How do you grip a patch of protein made largely of methionine? The site in question, on Cu-Zn superoxide dismutase, is a set of strands lined with these flexible, greasy side chains, interspersed with glycines, histidines and lysines and adjoining the chain's N-terminal tail. A binder has to cover the nonpolar surface while accommodating the polar groups around it.

Here is the target: MNPMIGGHFQSAANQAIQGMLMVHVMDGHLMLKGKVMGLKPNSEHGFHIHEVGDCSKADFSSAGGHFNPAKTKHGAPDDVHHAGDLPNLQANAQGEAPIEIMLMDLSVDPGAANTLIGRAVVIHANPDDYTTQPAGNSGGRIACAVISQM

And here is our starting binder, a helical miniprotein of 69 residues: DFLDRFERELRRVFGRNYRRIFRHFRRFYRFLRRFGYDEREIIEEFLEAALFENERERRDFRRVIRRFR

This is the structural model for those sequences.
Amino acid sequence: MNPMIGGHFQSAANQAIQGMLMVHVMDGHLMLKGKVMGLKPNSEHGFHIHEVGDCSKADFSSAGGHFNPAKTKHGAPDDVHHAGDLPNLQANAQGEAPIEIMLMDLSVDPGAANTLIGRAVVIHANPDDYTTQPAGNSGGRIACAVISQM
Amino acid sequence: DFLDRFERELRRVFGRNYRRIFRHFRRFYRFLRRFGYDEREIIEEFLEAALFENERERRDFRRVIRRFR
């Protein structure tokens, strides 16, 4: 039995964020699925895969920068961008955001340069504007999840 | 309850090998229940998570879940 791939979010100290992620292997692609709760109602948040699967620092600086194995510029998911640049999270009136994202150019092979295994997923305070380098002007890191085999 | 019924069906289909599959499913189930997933959603997510060693194992798991539809 292959292990499940995913993780759960650690919240920043001044937040009450809860949530989880799963990575599903589909025919020809990956799907990132999950949900987040405890966001500000009707808010939008930058949402990125970070290079280092380490959420141990209080500000989540331990996760490093955006995961960019192809060494490209930050951008929208449908343009030239980091492999780790994901669509913004959109919280509903209850402060809940579903995650269901087709992952492009990423792998679950631990040996691959573009592997998700051992990376972190970070929720930012502000929306990603999809143009500003290097991080889309997304602001501070408010939640962090390590992607691992569970 | 659901996990007891599911365990019995896994045992019926997988025989002595059911314990490994049930252990993974139970852990997966308990994790997703924390986040409001219902039984049907959890089964669907487990099938899609590619946790099976081979296609025979996946087919046999589908036989189990037919009993819960």

Computation, rather than measurement, supplies every structure and every judgment of whether binding rises, falls or holds. Each set of edits is made on the best binder so far, which I call the working design.

## Design 1: F35Q and E53W

We begin with F35Q and E53W. The binder's F35, on helix 2, rests on target G19, M20 and M37 and hydrogen-bonds through its backbone to target K35. E53, in a loop, lies against target M1 and hydrogen-bonds to its backbone.

This variant is predicted to engage the target less strongly than the starting binder, which we keep. No reliable binding arrangement emerges. Losing a nonpolar ring or a polar side chain could each explain that.

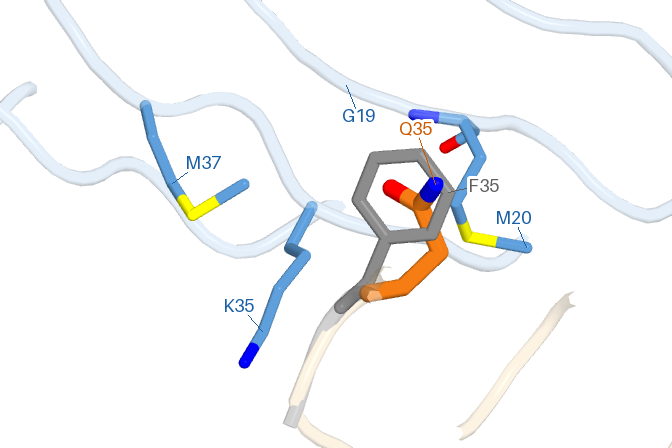
F35Q, overlaid on the earlier design's pose near target G19, M20, K35 and M37, with the old side chain gray, the new one orange and target residues blue. The close-ups each come from a single predicted structure, whose polar contacts are dashed; some don't hold up in repeat predictions, and the text doesn't count them.

## Design 2: E57Q and R58K

On helix 4, the binder's E57 only grazes target M1, and R58 has no lasting partner. If E57Q and R58K are introduced, the computed verdict is improvement, and both enter the working design.

Q57 and K58 remain just as peripheral, although binder A50 now reaches target M1. The contacts do little to explain the gain.

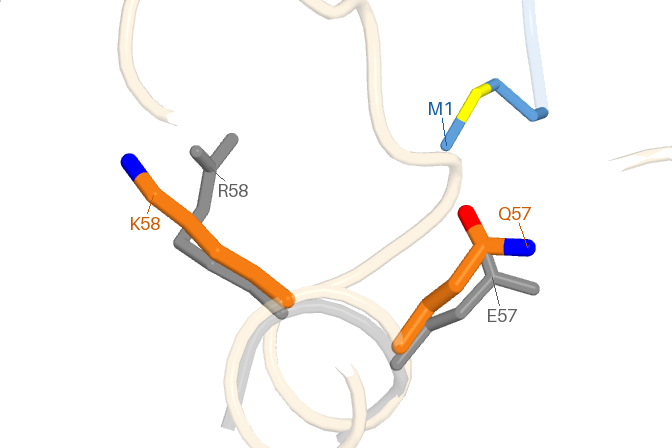
E57Q and R58K, shown with target M1.

## Design 3: F35H and L51R

Now take F35H with L51R. Binder F35 covers target Q18, G19, M20 and M37. L51, in the loop after helix 3, touches target N2, P3 and V25, and pairs backbone to backbone with N2.

Together these edits seem strongly unfavorable to predicted binding, and we leave them behind. The complex cannot be placed with confidence. Both swap a nonpolar side chain for a polar one, so we cannot tell which is responsible.

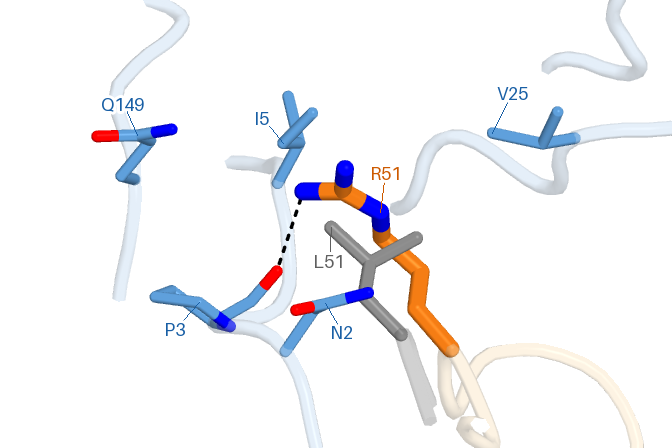
L51R, with target N2, P3, I5, V25 and Q149.

## Design 4: I21V and A49G

I21V and A49G each remove one carbon. Binder I21, on helix 2, touches target M1, while A49, on helix 3, touches target H24.

Compared with the working design, modelled binding is better, so both edits stay. V21 still meets M1, G49 only brushes H24, and binder A50 loses M1. Nothing in those contacts accounts for the improvement.

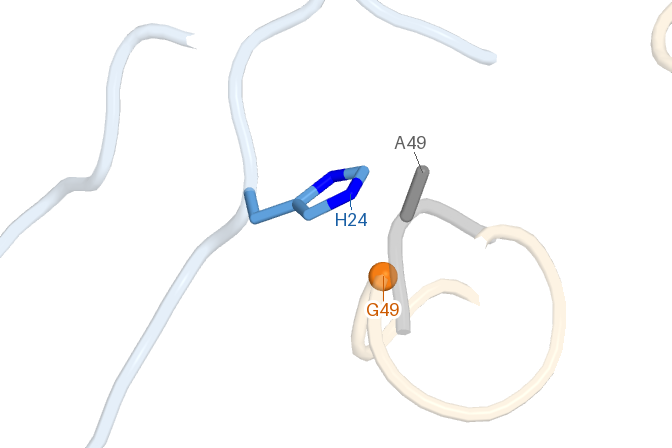
A49G beside target H24.

## Design 5: H24W and R34N

Next come H24W and R34N, both on helix 2. The binder's own H24 sits against target M1 and hydrogen-bonds to its backbone, while R34 skims target H8.

The variant is expected to hold the target less strongly than the working design, and is dropped. W24 spreads over target M1, N2 and P3 without the hydrogen bond, and N34 finds no regular partner. Binder V21 and F46 lose M1, and L51 loses its backbone bond to N2. The extra bulk may disturb the target's tail, though R34N could contribute.

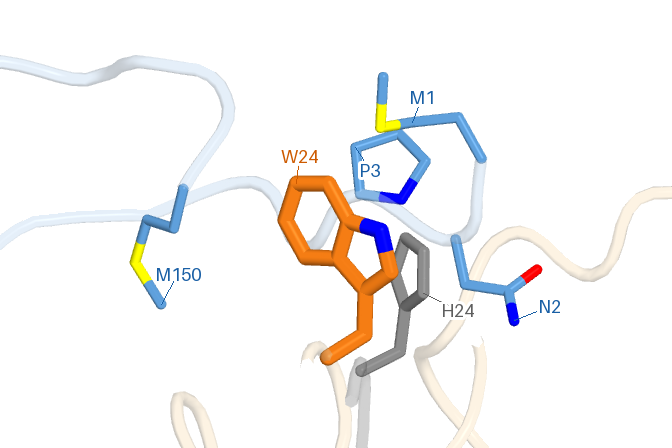
H24W, with target M1, N2, P3 and M150.

## Design 6: L51R and E53D

Here L51R is paired with E53D. Binder L51 currently touches target M4 and bonds to the backbone of N2, while E53 holds target M1.

With both introduced, the prediction is a large improvement, and this becomes the working design. R51 keeps the backbone pairing, lies along target N2, I5 and V25, and adds a hydrogen bond to the backbone of P3. D53 preserves the hold on M1.

Arginine offers a long stalk for packing and a tip that donates hydrogen bonds, which plausibly suits this exposed tail. Neither edit is tested alone, but the result shifts suspicion in design 3 toward F35H.

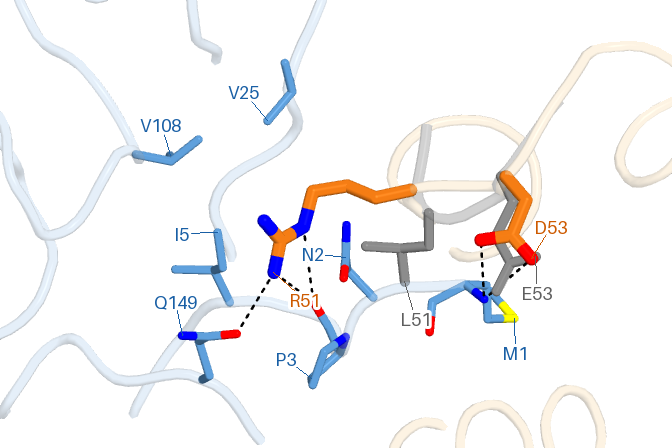
L51R and E53D, with target M1, N2, P3, I5 and V25.

## Design 7: R27E and F35L

Back on helix 2, we try R27E and F35L. Binder R27 barely reaches target M150, and F35 now lies over target H8, G19 and M20.

The combination appears highly unfavorable to computed binding, gives no dependable pose, and is discarded. Leucine may cover the shallow surface at a glycine less well than a flat ring, but the charge reversal is another candidate.

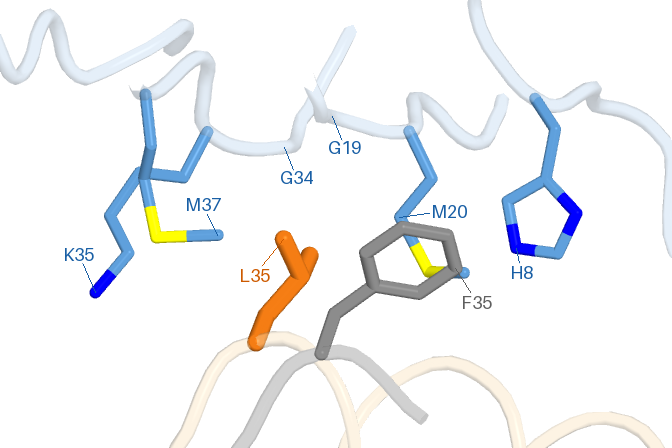
F35L, with target H8, G19, M20 and K35.

## Design 8: R27S and E45Q

R27S shortens that same marginal arginine, and E45Q neutralizes a glutamate on helix 3. Binder E45 touches target M22, hydrogen-bonds to target H24 and forms a salt bridge with target K33.

Against the working design, predicted binding is far worse, so we keep neither. The model finds no convincing complex. Glutamine cannot form the salt bridge, a likely cost, although R27S is entangled with it.

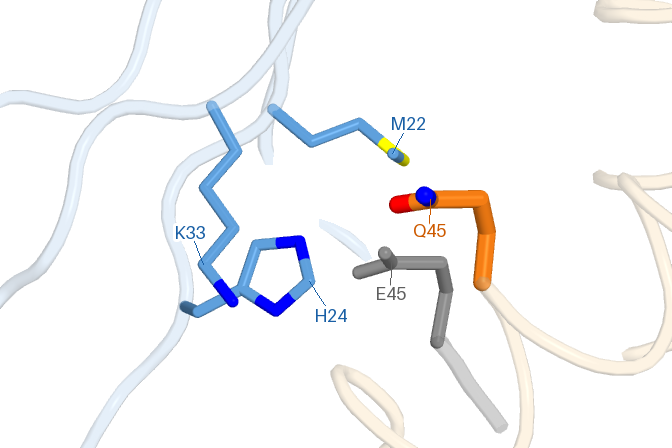
E45Q, with target M22, H24 and K33.

## Design 9: R27K

Now R27K alone changes the binder residue that brushes target M150. This variant is predicted to engage the target about as strongly as the working design, which retains its arginine.

Lysine makes the same glancing contact. Arginine's particular shape therefore seems dispensable, though positive charge here might still matter.

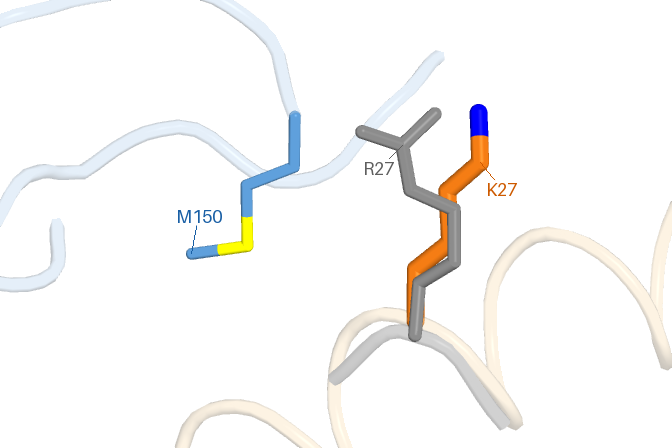
R27K near target M150.

## Design 10: H24F

Binder H24 now touches target M1, N2 and P3, and still bonds to the backbone of M1. If we introduce H24F, the modelled verdict is impairment, and histidine stays.

Phenylalanine touches the same residues but cannot make the hydrogen bond, and binder R20 picking up M1's backbone does not compensate. Taken with H24W, this suggests the position wants a small ring with a well-placed polar atom.

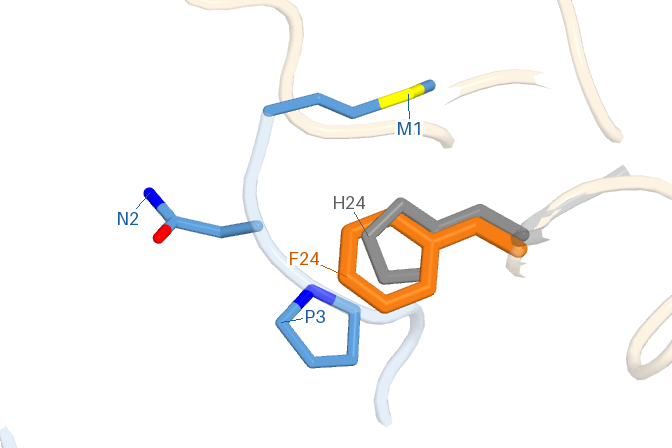
H24F, with target M1, N2 and P3.

## Design 11: F28L and E45R

F28L alters a helix 2 ring that contacts target M4, M22 and M150. E45R reverses the charge of the binder's partner for target K33.

The pair looks severely unfavorable to predicted binding and is set aside, with no trustworthy pose to inspect. An arginine facing lysine should be repelled, and leucine offers the methionines less surface. Either could be to blame.

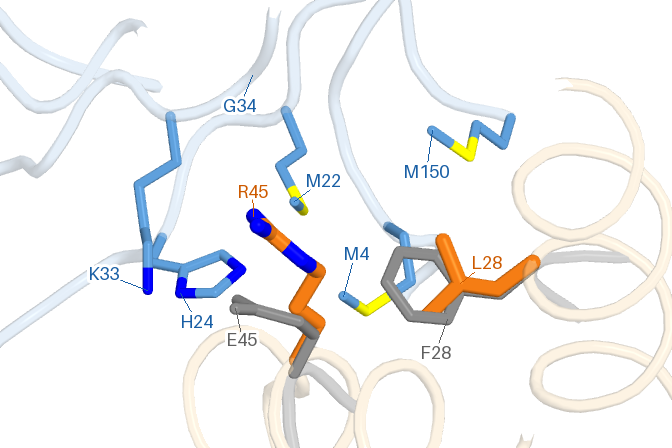
E45R and F28L, overlaid on the earlier design's pose, with target M4, M22, H24, K33 and M150.

## Design 12: Y37W

Y37W enlarges a binder residue in the loop after helix 2, where tyrosine touches target M20, M22 and K35.

Relative to the working design, computed binding is worse, and we keep tyrosine. Tryptophan retains the methionines but loses K35, so perhaps the smaller ring fits better alongside that lysine.

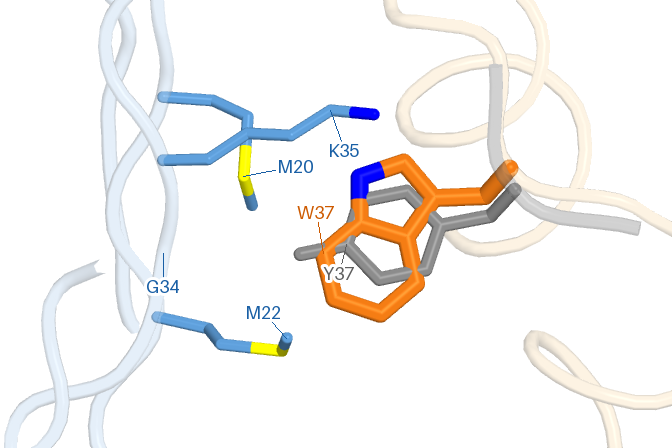
Y37W, with target M20, M22, G34 and K35.

## Design 13: F31Y

F31Y adds a hydroxyl to a helix 2 ring that lies against target G7, M20 and M150. The variant is predicted to bind far less strongly than the working design, so F31 remains.

Y31 actually gains hydrogen bonds to the backbone of target G7 and H8, while binder Y37 loses target M22. Accommodating the hydroxyl probably costs more, in displaced water and shifted packing, than those bonds return.

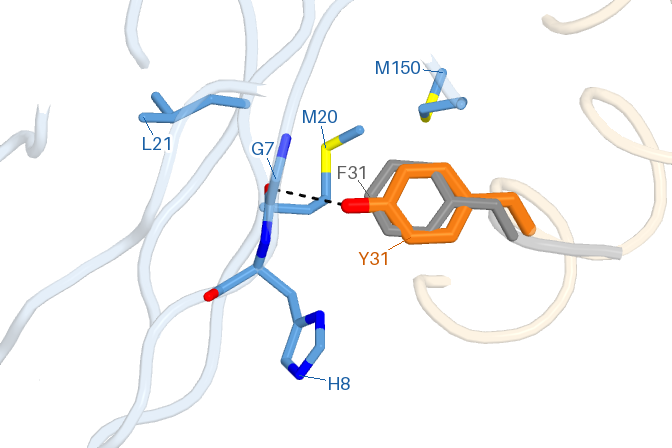
F31Y, with target G7, H8, M20, L21 and M150.

## Design 14: F28W and F46W

Binder F28 contacts target M4, M22 and M150, while F46, on helix 3, contacts target M1 and M4. With F28W and F46W introduced, we get a large predicted impairment, and neither is adopted.

The tryptophans touch the same residues as before, so the contacts offer no explanation. Crowding around M4 is one possibility.

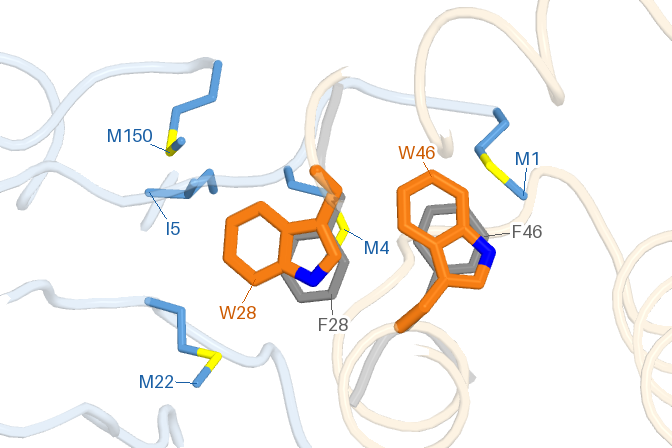
F28W and F46W, with target M1, M4, M22 and M150.

## Design 15: E48W and F52I

Consider E48W with F52I. Binder E48, on helix 3, touches target H24 and forms a salt bridge with target K33. F52, in the following loop, leans on target M1.

These edits seem very unfavorable to modelled binding, and the working design stands. The pose is too uncertain to interpret. We have removed both a salt bridge and an aromatic contact, and cannot separate their costs.

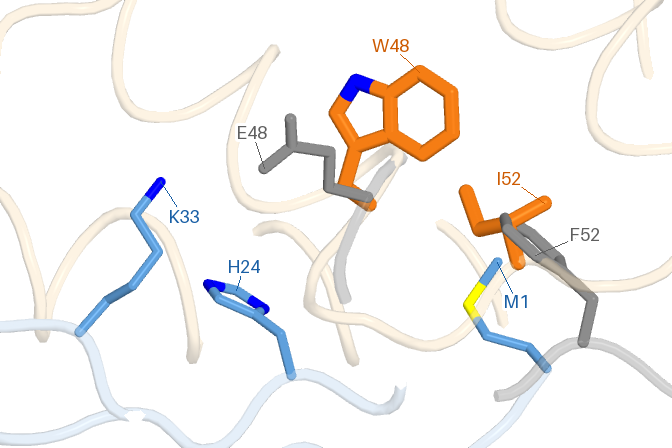
E48W and F52I, with target M1, H24 and K33.

## Design 16: F46A

F46A strips away the binder ring that touches target M1 and M4. Set against the working design, predicted binding is better, and we carry the alanine forward.

A46 has no persistent target contact, but its neighbors rearrange. Binder F25 and F28 gain M1 and F31 gains M4, while V21 loses M1 and F28 gives up M22 and M150. The vacated space may let the tail settle against helix 2, which would also fit the result with two tryptophans.

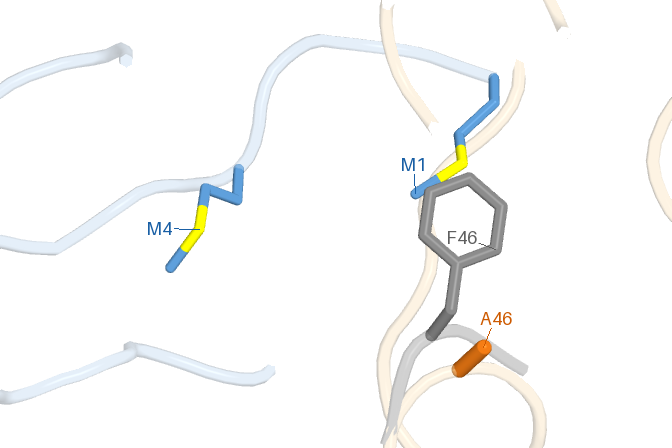
F46A, with target M1 and M4.

## Design 17: F25Y and E45D

F25Y adds a hydroxyl to the helix 2 ring now touching target M1. E45D shortens the binder acid that contacts target M22, H24 and K33.

This variant is expected to engage the target much less strongly than the working design, and is not kept. D45 preserves the salt bridge but loses M22. Y25 still touches M1, though binder H24 loses its hydrogen bond there and F28 shifts from M1 to M22. Glutamate's reach may matter as well as its charge, or the hydroxyl may unsettle the tail.

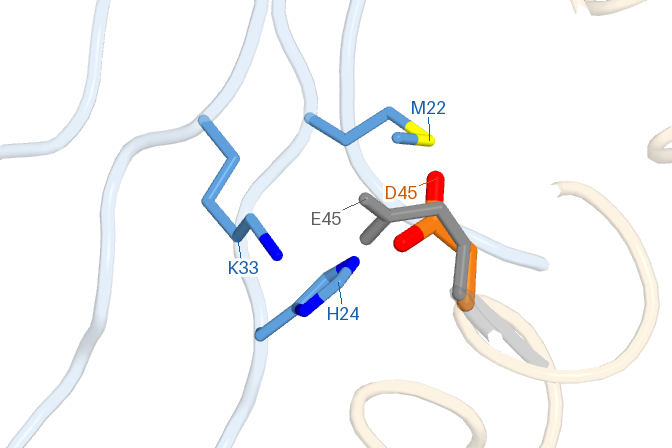
E45D, with target M22, H24 and K33.

## Design 18: F35L and R51E

Binder F35 covers target H8, G19 and M20, while R51 runs along target N2, I5 and V25 and bonds to the backbone of P3. If F35L and R51E go in, the computed verdict is severe impairment, so both stay out.

No well-defined complex results. Glutamate cannot donate arginine's hydrogen bond, but F35L also accompanied the decline in design 7, so either edit might be enough.

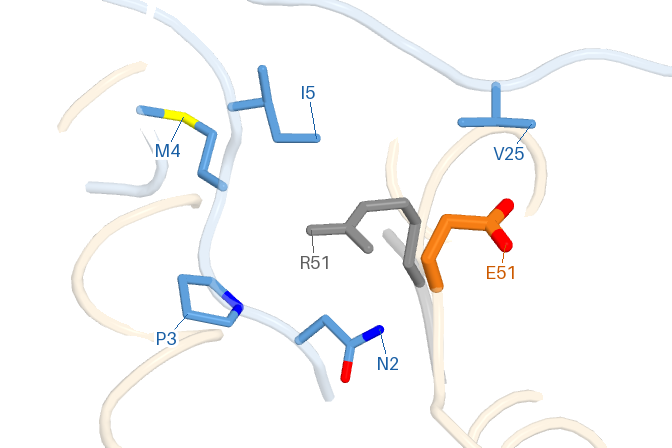
R51E, with target N2, P3, M4, I5 and V25.

## Design 19: F35H and F52W

F35H changes the binder ring over target H8, G19 and M20. F52W enlarges the one on target M1, whose backbone also bonds to target N2.

The pair seems strongly unfavorable to predicted binding, and we retain the working design. H35 keeps M20 and the backbone bond to target K35, but loses H8 and G19. W52 keeps M1 but loses the bond to N2, and binder H24 loses its bond to M1. The grip apparently loosens at both sites.

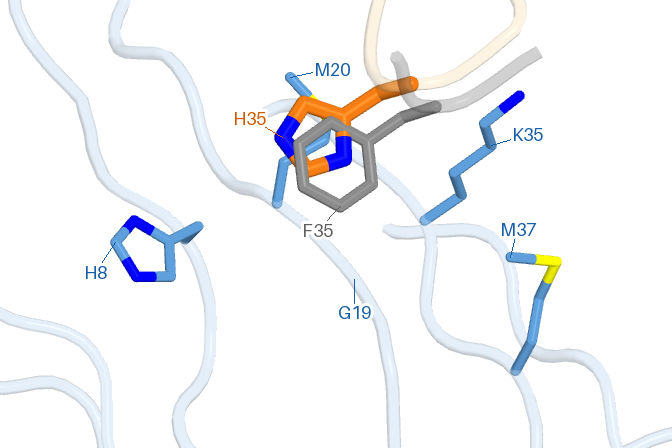
F35H, with target H8, G19, M20, K35 and M37.

## What the target asks for

The best binder overall is design 16, carrying I21V, F46A, A49G, L51R, E53D, E57Q and R58K. It is predicted to bind far better than the starting binder, with a confidently modelled interface.

Its sequence is: DFLDRFERELRRVFGRNYRRVFRHFRRFYRFLRRFGYDEREIIEEALEGARFDNERQKRDFRRVIRRFR

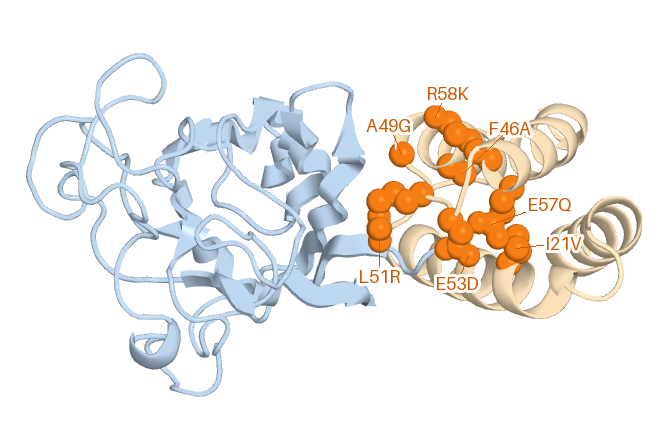
The whole final complex, with the target pale blue, the binder pale orange and side chains that differ from the start as orange spheres.

Over the target's strands, the predictions favor a nonpolar face built from binder F31, L32 and F35, with Y37 beside it, covering target M20, M22 and the neighboring glycines. Position 31 prefers phenylalanine to tyrosine, and position 37 prefers tyrosine to tryptophan. Every design replacing F35 fares worse in the predictions, although always with a second edit present.

At the target's tail, they favor binder F25, F28 and F52 around M1, histidine at 24 to bond with the backbone, and a small residue at 46. The loop adds hydrogen bonds, with R51 and D53 favored as a pair. Opposite target K33, they favor glutamates at binder 45 and 48, again on evidence from paired edits.

What the predictions discourage is enlarging rings that already fit, adding polar groups to the nonpolar face, and giving up the acids facing K33 or the hydrogen bonds that hold the tail.